# An antibody Fv against a bacterial DUF523 domain

A phenylalanine flanked by acidic residues stands out in this site on a bacterial DUF523 domain-containing protein. The binder was an antibody Fv, with each chain numbered sequentially. All structures and binding effects described here came from computation, not measurement.

Target sequence: MIFISACLVGQNVRYDGGNKLNNNLKKLVDQGIAKPICPEILGGLSTPRNPAEIVGGDGFDVLENKAKIIDNQGNDVTQEYVNGAMKALDTCQKMNCKTLILKSDSPTCSSENIYTGEFNGNKKQGVGIFSALLIKNGIQVYNEKNYNI

Starting heavy and light chains: VH: EVQLQESGPSLVKPSQTLSLTCSVTGDSFTYDLRSWIRKFPGNKLEYMGYIDSSGNTDYHPSLKSRISITRDTSKNQYYLQLNSVTTEDTATYYCASGTPIVWGAGTTVTVSS VL: DIVLTQSPATLSVTPGDSVSLSCRASQSVGRRVHWYQQKSHESPRLLIKYNNRLASGIPSRFSGSGSGTDFTLSINSVETEDFGMYFCQQAFSQIPTFGGGTKLEIK

Co-folded model of the target and the binder:
């Protein structure tokens, strides 16, 4: 069983209420090969919601209490994002999932680059909170640009 | 800060089962993998396998037919069983937690008649 | 299995020298490489996590670099406590693998 970021398969769960549909990935869900997952919705975050970035590091630093997830109005949403990522990990482990395809450029799902926490469009190397949890648990993480089924 | 301590026999005869226990204390992260790693004479390291927080296991392909990793969450312990050992299984065995790996103290097991 | 090849197998140096230890992977592992030090009669300890992140309590003379298939552990101005074995580990696959090690010894 493979999980894929829900917005990549057409669910309107992004912070702005939209999606980033990828038709090839949607076919995997339609065929029953993959299931959608959205850690932010599992954490109880609404759609729409204020966009958020990791401040002070990346997802690994958040897990170590060295960084925070801050929305664009200055609210600390770290606990909600961490809780959602942990629920998503639990779901993946109960299904014995070994591989995920997750949306790039997300404070939750990024596996290569994240926004800097300055809310200015700039990016840095690093992972989102869910990708950090998955990597710590030996699960392979791809994104929509590099996946290999 | 997690601490891991191995216990079990230091000598096992060929064809027998090697059984080791890892006692875990100071665990600060619920979702860490629990694993066994061994170091052969000559400094070769082999990651033998793990058990995750949901009880799923995965094993090194060369060991799948004879290894079992199990746990007792009420005792905060997990276990290695390695069946049908030979002298080539002589190694220092480490229990280990997470990735990056936090290593136990290690226990040397000799397989000899 | 992803094979990690460490070179050199042995590196003989004088305290104060700067050294680089190589780890090459048989396929890309991104940045998911960890480095461990093991001194005689001790368990391995983490030096560098995720290619270039210094572990807690590790002196800044240690650094990591690389990506993909080629990774380097650098020690700037080796101290006498640095002699021992160094192992790289890939954390890309579900079952990690280790390099064969580099022994850092006094010249």
């Amino acid at each position: 069983m493979i999980f894929i970021s829900a917005c990549l398969v057409g669910q309107n769960v992004r912070y702005d209420g939209g999606n980033k549909l990828n038709n090839n990935l949607k076919k995997l869900v339609d065929q029953g090969i993959a299931k959608p997952i959205c850690p932010e919705i599992l954490g109880g975050l609404s759609t729409p919601r204020n966009p958020a970035e990791i401040v002070g590091g990346d997802g690994f630093d958040v897990l170590e209490n060295k960084a925070k997830i801050i929305d664009n109005q200055g609210n600390d949403v770290t606990q909600e994002y961490v809780n959602g990522a942990m629920k998503a990990l639990d779901t993946c482990q109960k299904m014995n999932c070994k591989t995920l395809i997750l949306k790039s450029d997300s404070p939750t799902c990024s596996s290569e680059n994240i926004y800097t926490g300055e809310f200015n469009g700039n990016k840095k190397q690093g992972v989102g909170i869910f990708s950090a949890l998955l990597i710590k648990n030996g699960i392979q993480v791809y994104n929509e640009k590099n996946y290999n089924i | 800060e997690v601490q891991l301590q191995e216990s079990g026999p230091s000598l096992v005869k060929p064809s027998q089962t090697l059984s080791l226990t890892c006692s875990v204390t100071g665990d600060s992260f619920t979702y860490d993998l629990r694993s066994w790693i061994r170091k052969f004479p000559g400094n070769k390291l082999e990651y033998m396998g793990y058990i995750d927080s949901s009880g799923n296991t995965d094993y090194h392909p060369s060991l799948k037919s004879r290894i079992s990793i199990t746990r007792d969450t009420s005792k905060n312990q997990y276990y290695l069983q390695l069946n049908s050992v030979t002298t080539e299984d002589t190694a220092t065995y480490y229990c280990a937690s997470g990735t990056p790996i936090v290593w136990g103290a290690g226990t040397t097991v000799t397989v000899s008649s | 299995d992803i094979v990690l090849t460490q070179s050199p197998a042995t590196l003989s140096v004088t305290p104060g020298d700067s050294v680089s230890l190589s780890c090459r992977a048989s396929q890309s592992v991104g940045r998911r490489v960890h480095w461990y030090q093991q001194k005689s009669h001790e368990s391995p300890r983490l030096l560098i996590k995720y290619n270039n992140r210094l572990a807690s309590g590790i002196p800044s003379r240690f650094s990591g670099s690389g990506s993909g298939t080629d990774f380097t552990l650098s020690i700037n101005s080796v101290e006498t406590e640095d002699f021992g074995m160094y192992f790289c580990q890939q954390a890309f696959s579900q079952i990690p693998t280790f390099g064969g090690g580099t022994k850092l010894e006094i010249k």

Each variant was built on the best design so far, called the template, and compared with it.

## Around the target's K98 and M86

Variant 1 replaced heavy-chain Y with D at position 50 and T with W at 57, both in CDR-H2. Y50 had hydrogen-bonded to target K98, which T57 only grazed. In short, binding was likely worse. No reliable pose emerged, leaving the cause unclear, and the starting design remained the template.

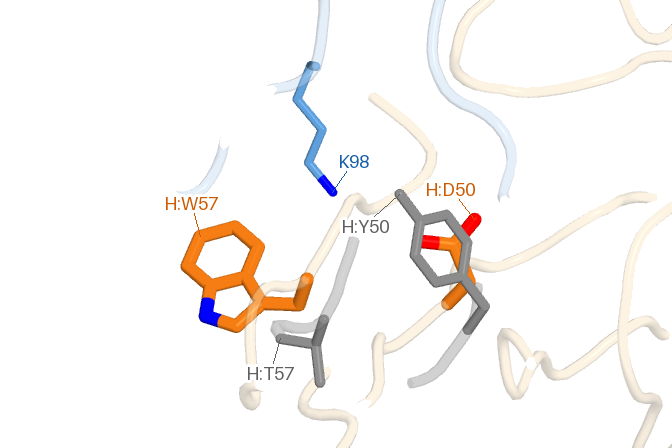
Heavy-chain Y to D at 50 and T to W at 57 near target K98, with old side chains gray, new ones orange and target residues blue. Each close-up shows one of several predicted models, with close polar atoms joined by dashes; a bond that most other predictions lack is treated as absent in the text.

Variant 2 changed heavy-chain F to K at position 29 (CDR-H1) and light-chain G to Q at 30 (CDR-L1). F29 had rested on target M86, L133 and K136, while G30 had no lasting contact. Following these replacements, the Fv was predicted to bind more tightly, and it became the template. K29 merely brushed target L63, and Q30 found no steady partner. Heavy-chain Y31 traded target L89 for L133, perhaps filling in for the missing ring, though the contacts did not fully explain the gain.

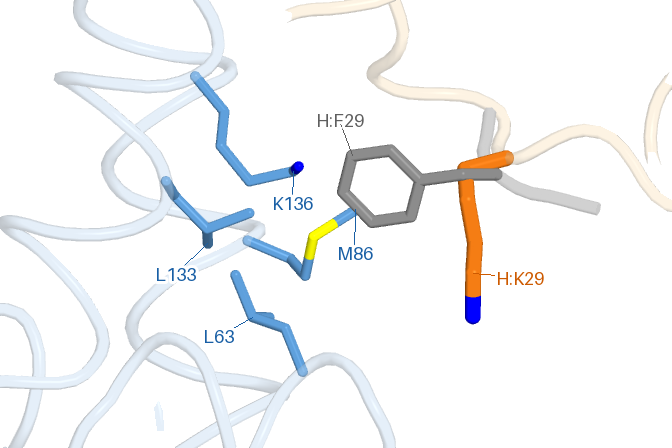
Heavy-chain F to K at 29, with target L63, M86, L133 and K136.

Variant 3 made heavy-chain D to N at position 52 and light-chain Q to H at 94 (CDR-L3). D52 had lain against target Q93; Q94 had packed on target K98 and hydrogen-bonded to its backbone. The pair was predicted to enhance affinity and was carried forward. N52 hardly reached Q93, while H94 kept the packing on K98. That lysine lost its bond to heavy-chain Y50 but gained a salt bridge with heavy-chain D58, and light-chain F92 settled on target Y142. These indirect gains may have supplied the benefit.

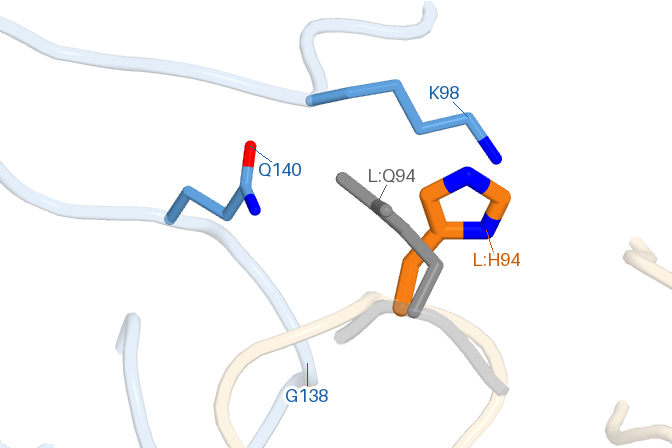
Light-chain Q to H at 94, with target K98, G138 and Q140.

Variant 4 tried heavy-chain Y to W at position 31 and light-chain H to S at 94. Y31 had packed on target M86, L133 and K136, with a backbone hydrogen bond to N137; H94 had leaned on target K98. The computed call was no real difference, so the template stayed. W31 kept the bond and most of the packing, exchanging K136 for L63, while S94 only skimmed target K98 and G138. Either both were tolerated or their effects cancelled.

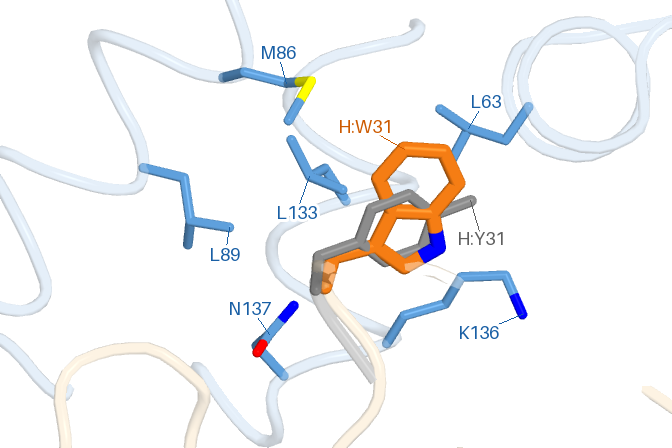
Heavy-chain Y to W at 31, with target L63, M86, L89, L133, K136 and N137.

## The target's Q93 and the stretch from N137 to Y142

Variant 5 changed heavy-chain N to Y at position 52 and S to G at 53. N52 had lightly touched target Q93, and S53 had hydrogen-bonded to it. In predicted binding, this was a large step backward. The variant had no dependable pose. Glycine lacks serine's hydroxyl and tyrosine may have crowded the loop, but neither explanation could be checked.

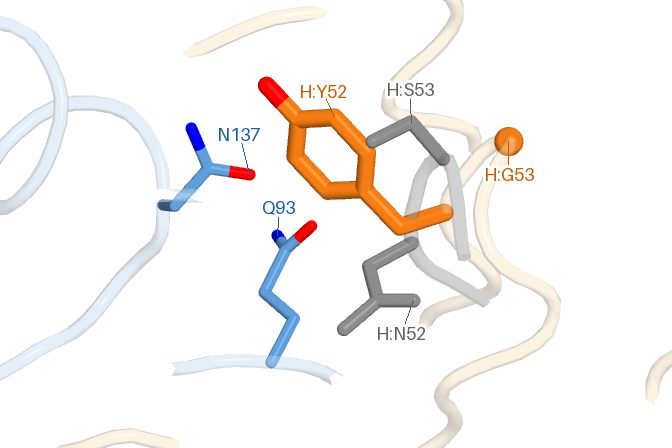
Heavy-chain N to Y at 52 and S to G at 53, laid onto the template's pose near target Q93 and N137.

Variant 6 made light-chain N to T at position 52 and S to I at 93. N52 had grazed target Q125, and S93 target G138 and Q140. Carrying these replacements, the modelled complex appeared less stable and was set aside. T52 had no steady contact, while I93 packed on Q140. Light-chain H94 gained a backbone-to-backbone bond with G138, but light-chain R32 lost its bond to the target's I139 backbone. The extra packing apparently did not offset the costs.

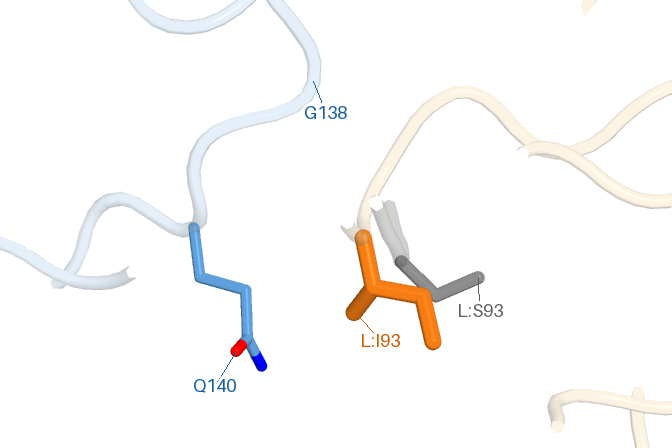
Light-chain S to I at 93, with target G138 and Q140.

Variant 7 combined heavy-chain L to M at position 33 with light-chain F to L at 92. L33 had packed on target N137, and F92 on target Q140 and Y142. The short version was that binding was likely far worse. M33 reached both N137 and G138, but L92 left Y142 and only brushed target Q140 and V141. Heavy-chain T99 lost its backbone bond to target K136, and light-chain R32 its bond to target I139. Leucine may have been a poor substitute for a flat ring against tyrosine.

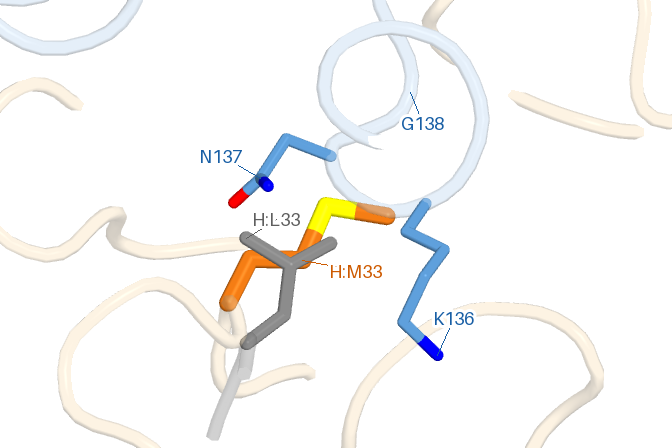
Heavy-chain L to M at 33, with target K136, N137 and G138.

Variant 8, from the same template, changed light-chain F to Y at position 92 and S to E at 93. F92 had covered target Q140 and Y142, with S93 just touching G138 and Q140. Following this pair, the Fv was expected to bind much less tightly. Y92 packed on Q140 and made a backbone bond to it but lost Y142. E93 barely met Q140, and light-chain R32 again let go of target I139. An aromatic ring alone evidently did not secure the Y142 contact.

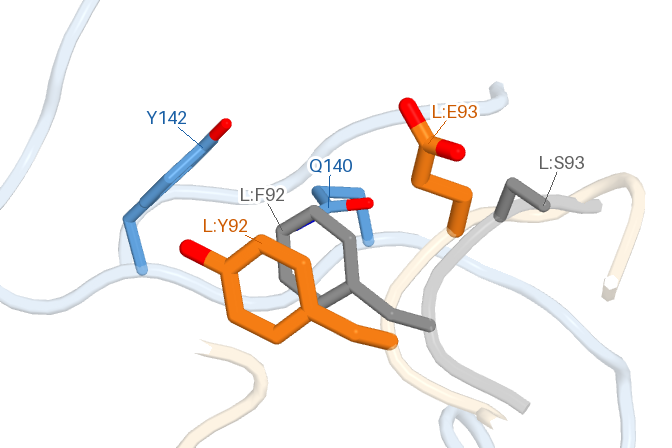
Light-chain F to Y at 92 and S to E at 93, with target Q140 and Y142.

## The target's K136 and the surrounding rim

Variant 9 introduced heavy-chain G to D at position 98 (CDR-H3) and light-chain A to I at 91. Neither old residue had held a steady contact. The prediction marked the pair as affinity-enhancing, making this the template. D98 packed on target K136, which heavy-chain T99 released, and I91 grazed target I135. Light-chain R32 switched its bond from the backbone of target I139 to that of S111, and light-chain R53 gained a salt bridge with target D61. An acid beside a lysine plausibly helped, although no salt bridge appeared between them and the replacements were not tested separately.

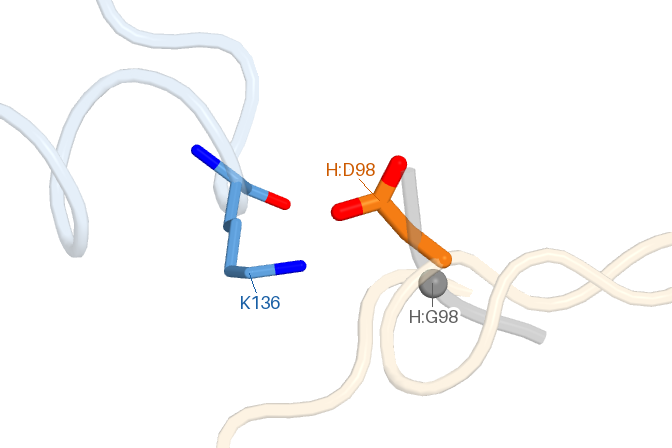
Heavy-chain G to D at 98, with target K136.

Variant 10 reverted heavy-chain N to D at position 52 and light-chain Q to G at 30. N52 had brushed target Q93 and N137, and Q30 now skimmed target S111, E112, V141 and N146. The computed call was worse binding, and the template stood. D52 grazed only Q93, and G30 had no lasting contact. Light-chain R32 gained a bond to the target's V141 backbone. Target K98 returned to heavy-chain Y50 and lost its salt bridge with heavy-chain D58. This mirrored variant 3, suggesting that N52 favored the bridge.

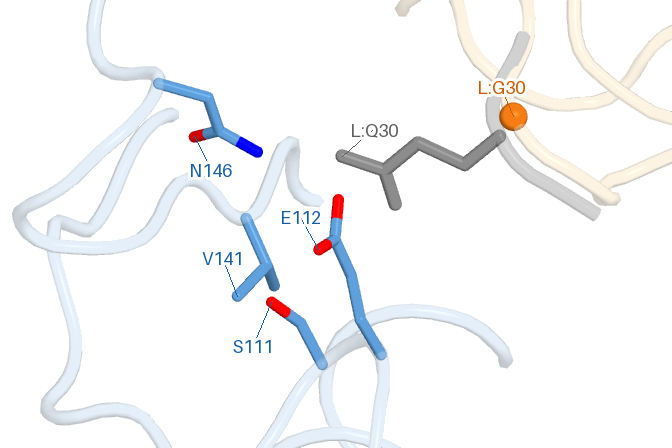
Light-chain Q to G at 30, with target S111, E112, V141 and N146.

Variant 11 made heavy-chain S to V at position 54 and light-chain F to L at 92. S54 had packed on and hydrogen-bonded to target Q93, and F92 had rested on target Y142. For predicted binding, this was a step back from the template. V54 kept the packing but had no hydroxyl for the bond, and L92 again left Y142, only grazing target Q140. Either loss could have mattered.

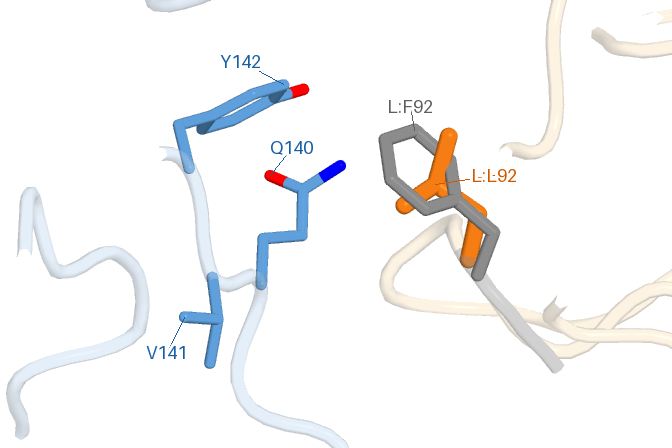
Light-chain F to L at 92, with target Q140, V141 and Y142.

Variant 12 changed heavy-chain T to I at position 30 and light-chain K to S at framework position 49. T30 had barely reached target M86, while K49 had formed a salt bridge with target E64. With these replacements, the complex appeared less stable in the model and was dropped. I30 packed on M86, and S49 lost contact. Light-chain R53 picked up E64, and heavy-chain N56 bonded to target N96. Even so, removing a positive charge beside an acidic patch was a plausible cost.

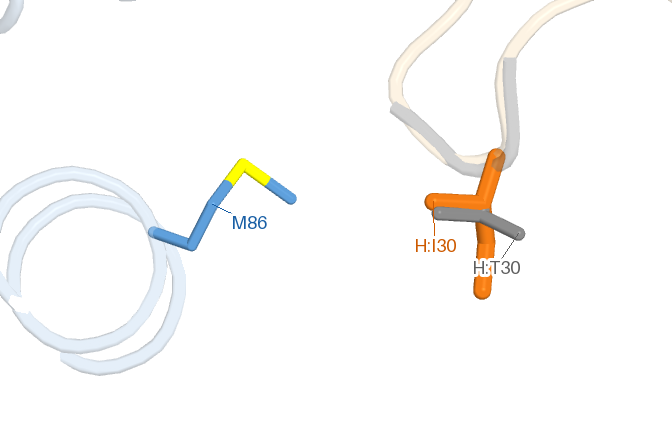
Heavy-chain T to I at 30, with target M86.

Variant 13 tried heavy-chain D to E at position 98 and light-chain F to Y at 92. D98 had packed on target K136, and F92 on target Y142. Put briefly, binding was likely worse than the template's. E98 still lay against K136, but Y92 only brushed target Q140 and Y142. The added hydroxyl may have unseated the ring.

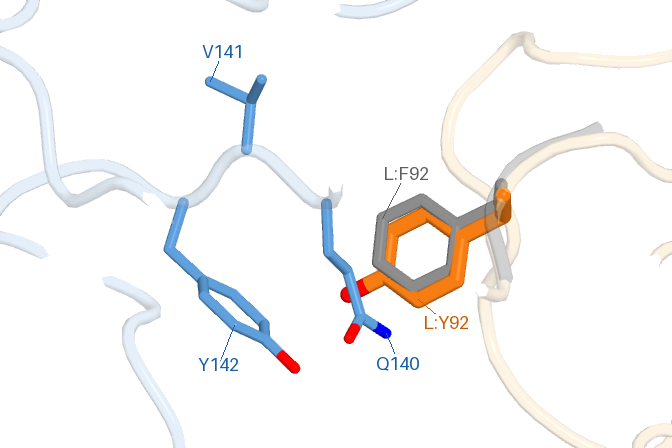
Light-chain F to Y at 92, with target Q140, V141 and Y142.

## The target's F60 and neighboring hydrophobic residues

Variant 14 paired heavy-chain L to N at position 33 with light-chain Y to L at 50 (CDR-L2). L33 had packed on target N137; Y50 had packed on target F60 and I135 and hydrogen-bonded to K136. After these replacements, the Fv was predicted to bind far less tightly. N33 bonded to N137, but L50 kept only F60, and the pose shifted. Heavy-chain Y31 lost its bond to N137, and heavy-chain S53 and S54 lost theirs to target Q93. New contacts, including heavy-chain N52 with Q93, did not compensate. The tyrosine, the leucine or both probably held the Fv in register.

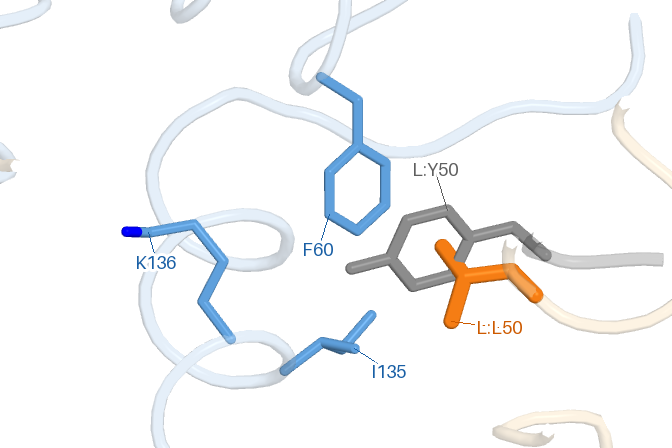
Light-chain Y to L at 50, with target F60, I135 and K136.

Variant 15 made heavy-chain K to F at position 29 and light-chain Q to L at 30. K29 had grazed target L63, and Q30 target S111, E112, V141 and N146. The pair was predicted to reduce affinity and was not kept. F29 regained target M86 and L133 but heavy-chain Y31 lost L133, suggesting that the two rings competed. L30 no longer reached S111, and may have suited that largely polar rim less well.

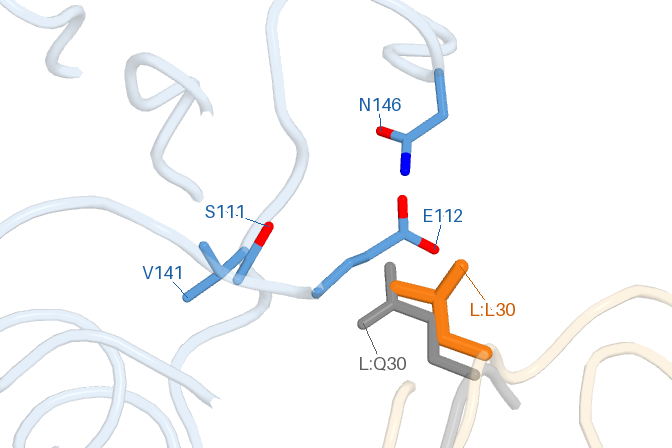
Light-chain Q to L at 30, with target S111, E112, V141 and N146.

## What this target wants from a binder

Variant 9 was the best overall, predicted to bind far better than the start, with a confidently modelled interface. It carried heavy-chain K29, N52 and D98 and light-chain Q30, I91 and H94.

Final sequences: VH: EVQLQESGPSLVKPSQTLSLTCSVTGDSKTYDLRSWIRKFPGNKLEYMGYINSSGNTDYHPSLKSRISITRDTSKNQYYLQLNSVTTEDTATYYCASDTPIVWGAGTTVTVSS VL: DIVLTQSPATLSVTPGDSVSLSCRASQSVQRRVHWYQQKSHESPRLLIKYNNRLASGIPSRFSGSGSGTDFTLSINSVETEDFGMYFCQQIFSHIPTFGGGTKLEIK

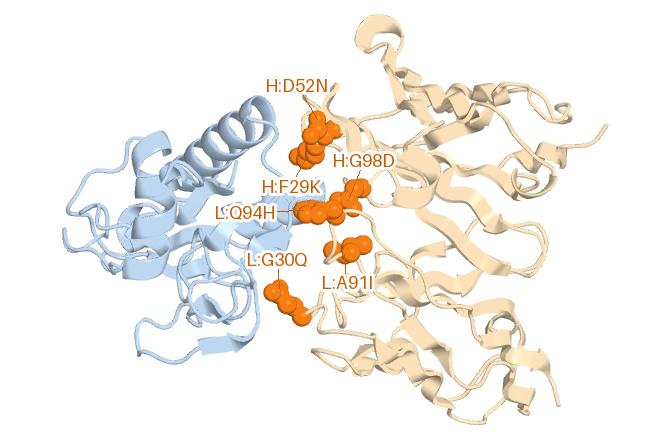
The final complex, with the target pale blue, the binder pale orange and side chains that differ from the start as orange spheres.

Because replacements came in pairs, individual preferences remained inferences. On the heavy chain, the predictions favored an aromatic at 31 over target M86 and L133, leucine at 33 against N137, and serines at 53 and 54 for Q93. They also favored neutral N52, with D58 paired to target K98 and D98 beside target K136.

On the light chain, they favored tyrosine at 50 across target F60, I135 and K136, phenylalanine at 92 against Y142, and positive K49 and R53 facing the target's acidic D58, D61 and E64.

The predictions argued against restoring phenylalanine at heavy-chain 29, putting leucine or tyrosine at light-chain 92, enlarging light-chain S93, and giving up established hydrogen bonds or salt bridges for extra hydrophobic contact.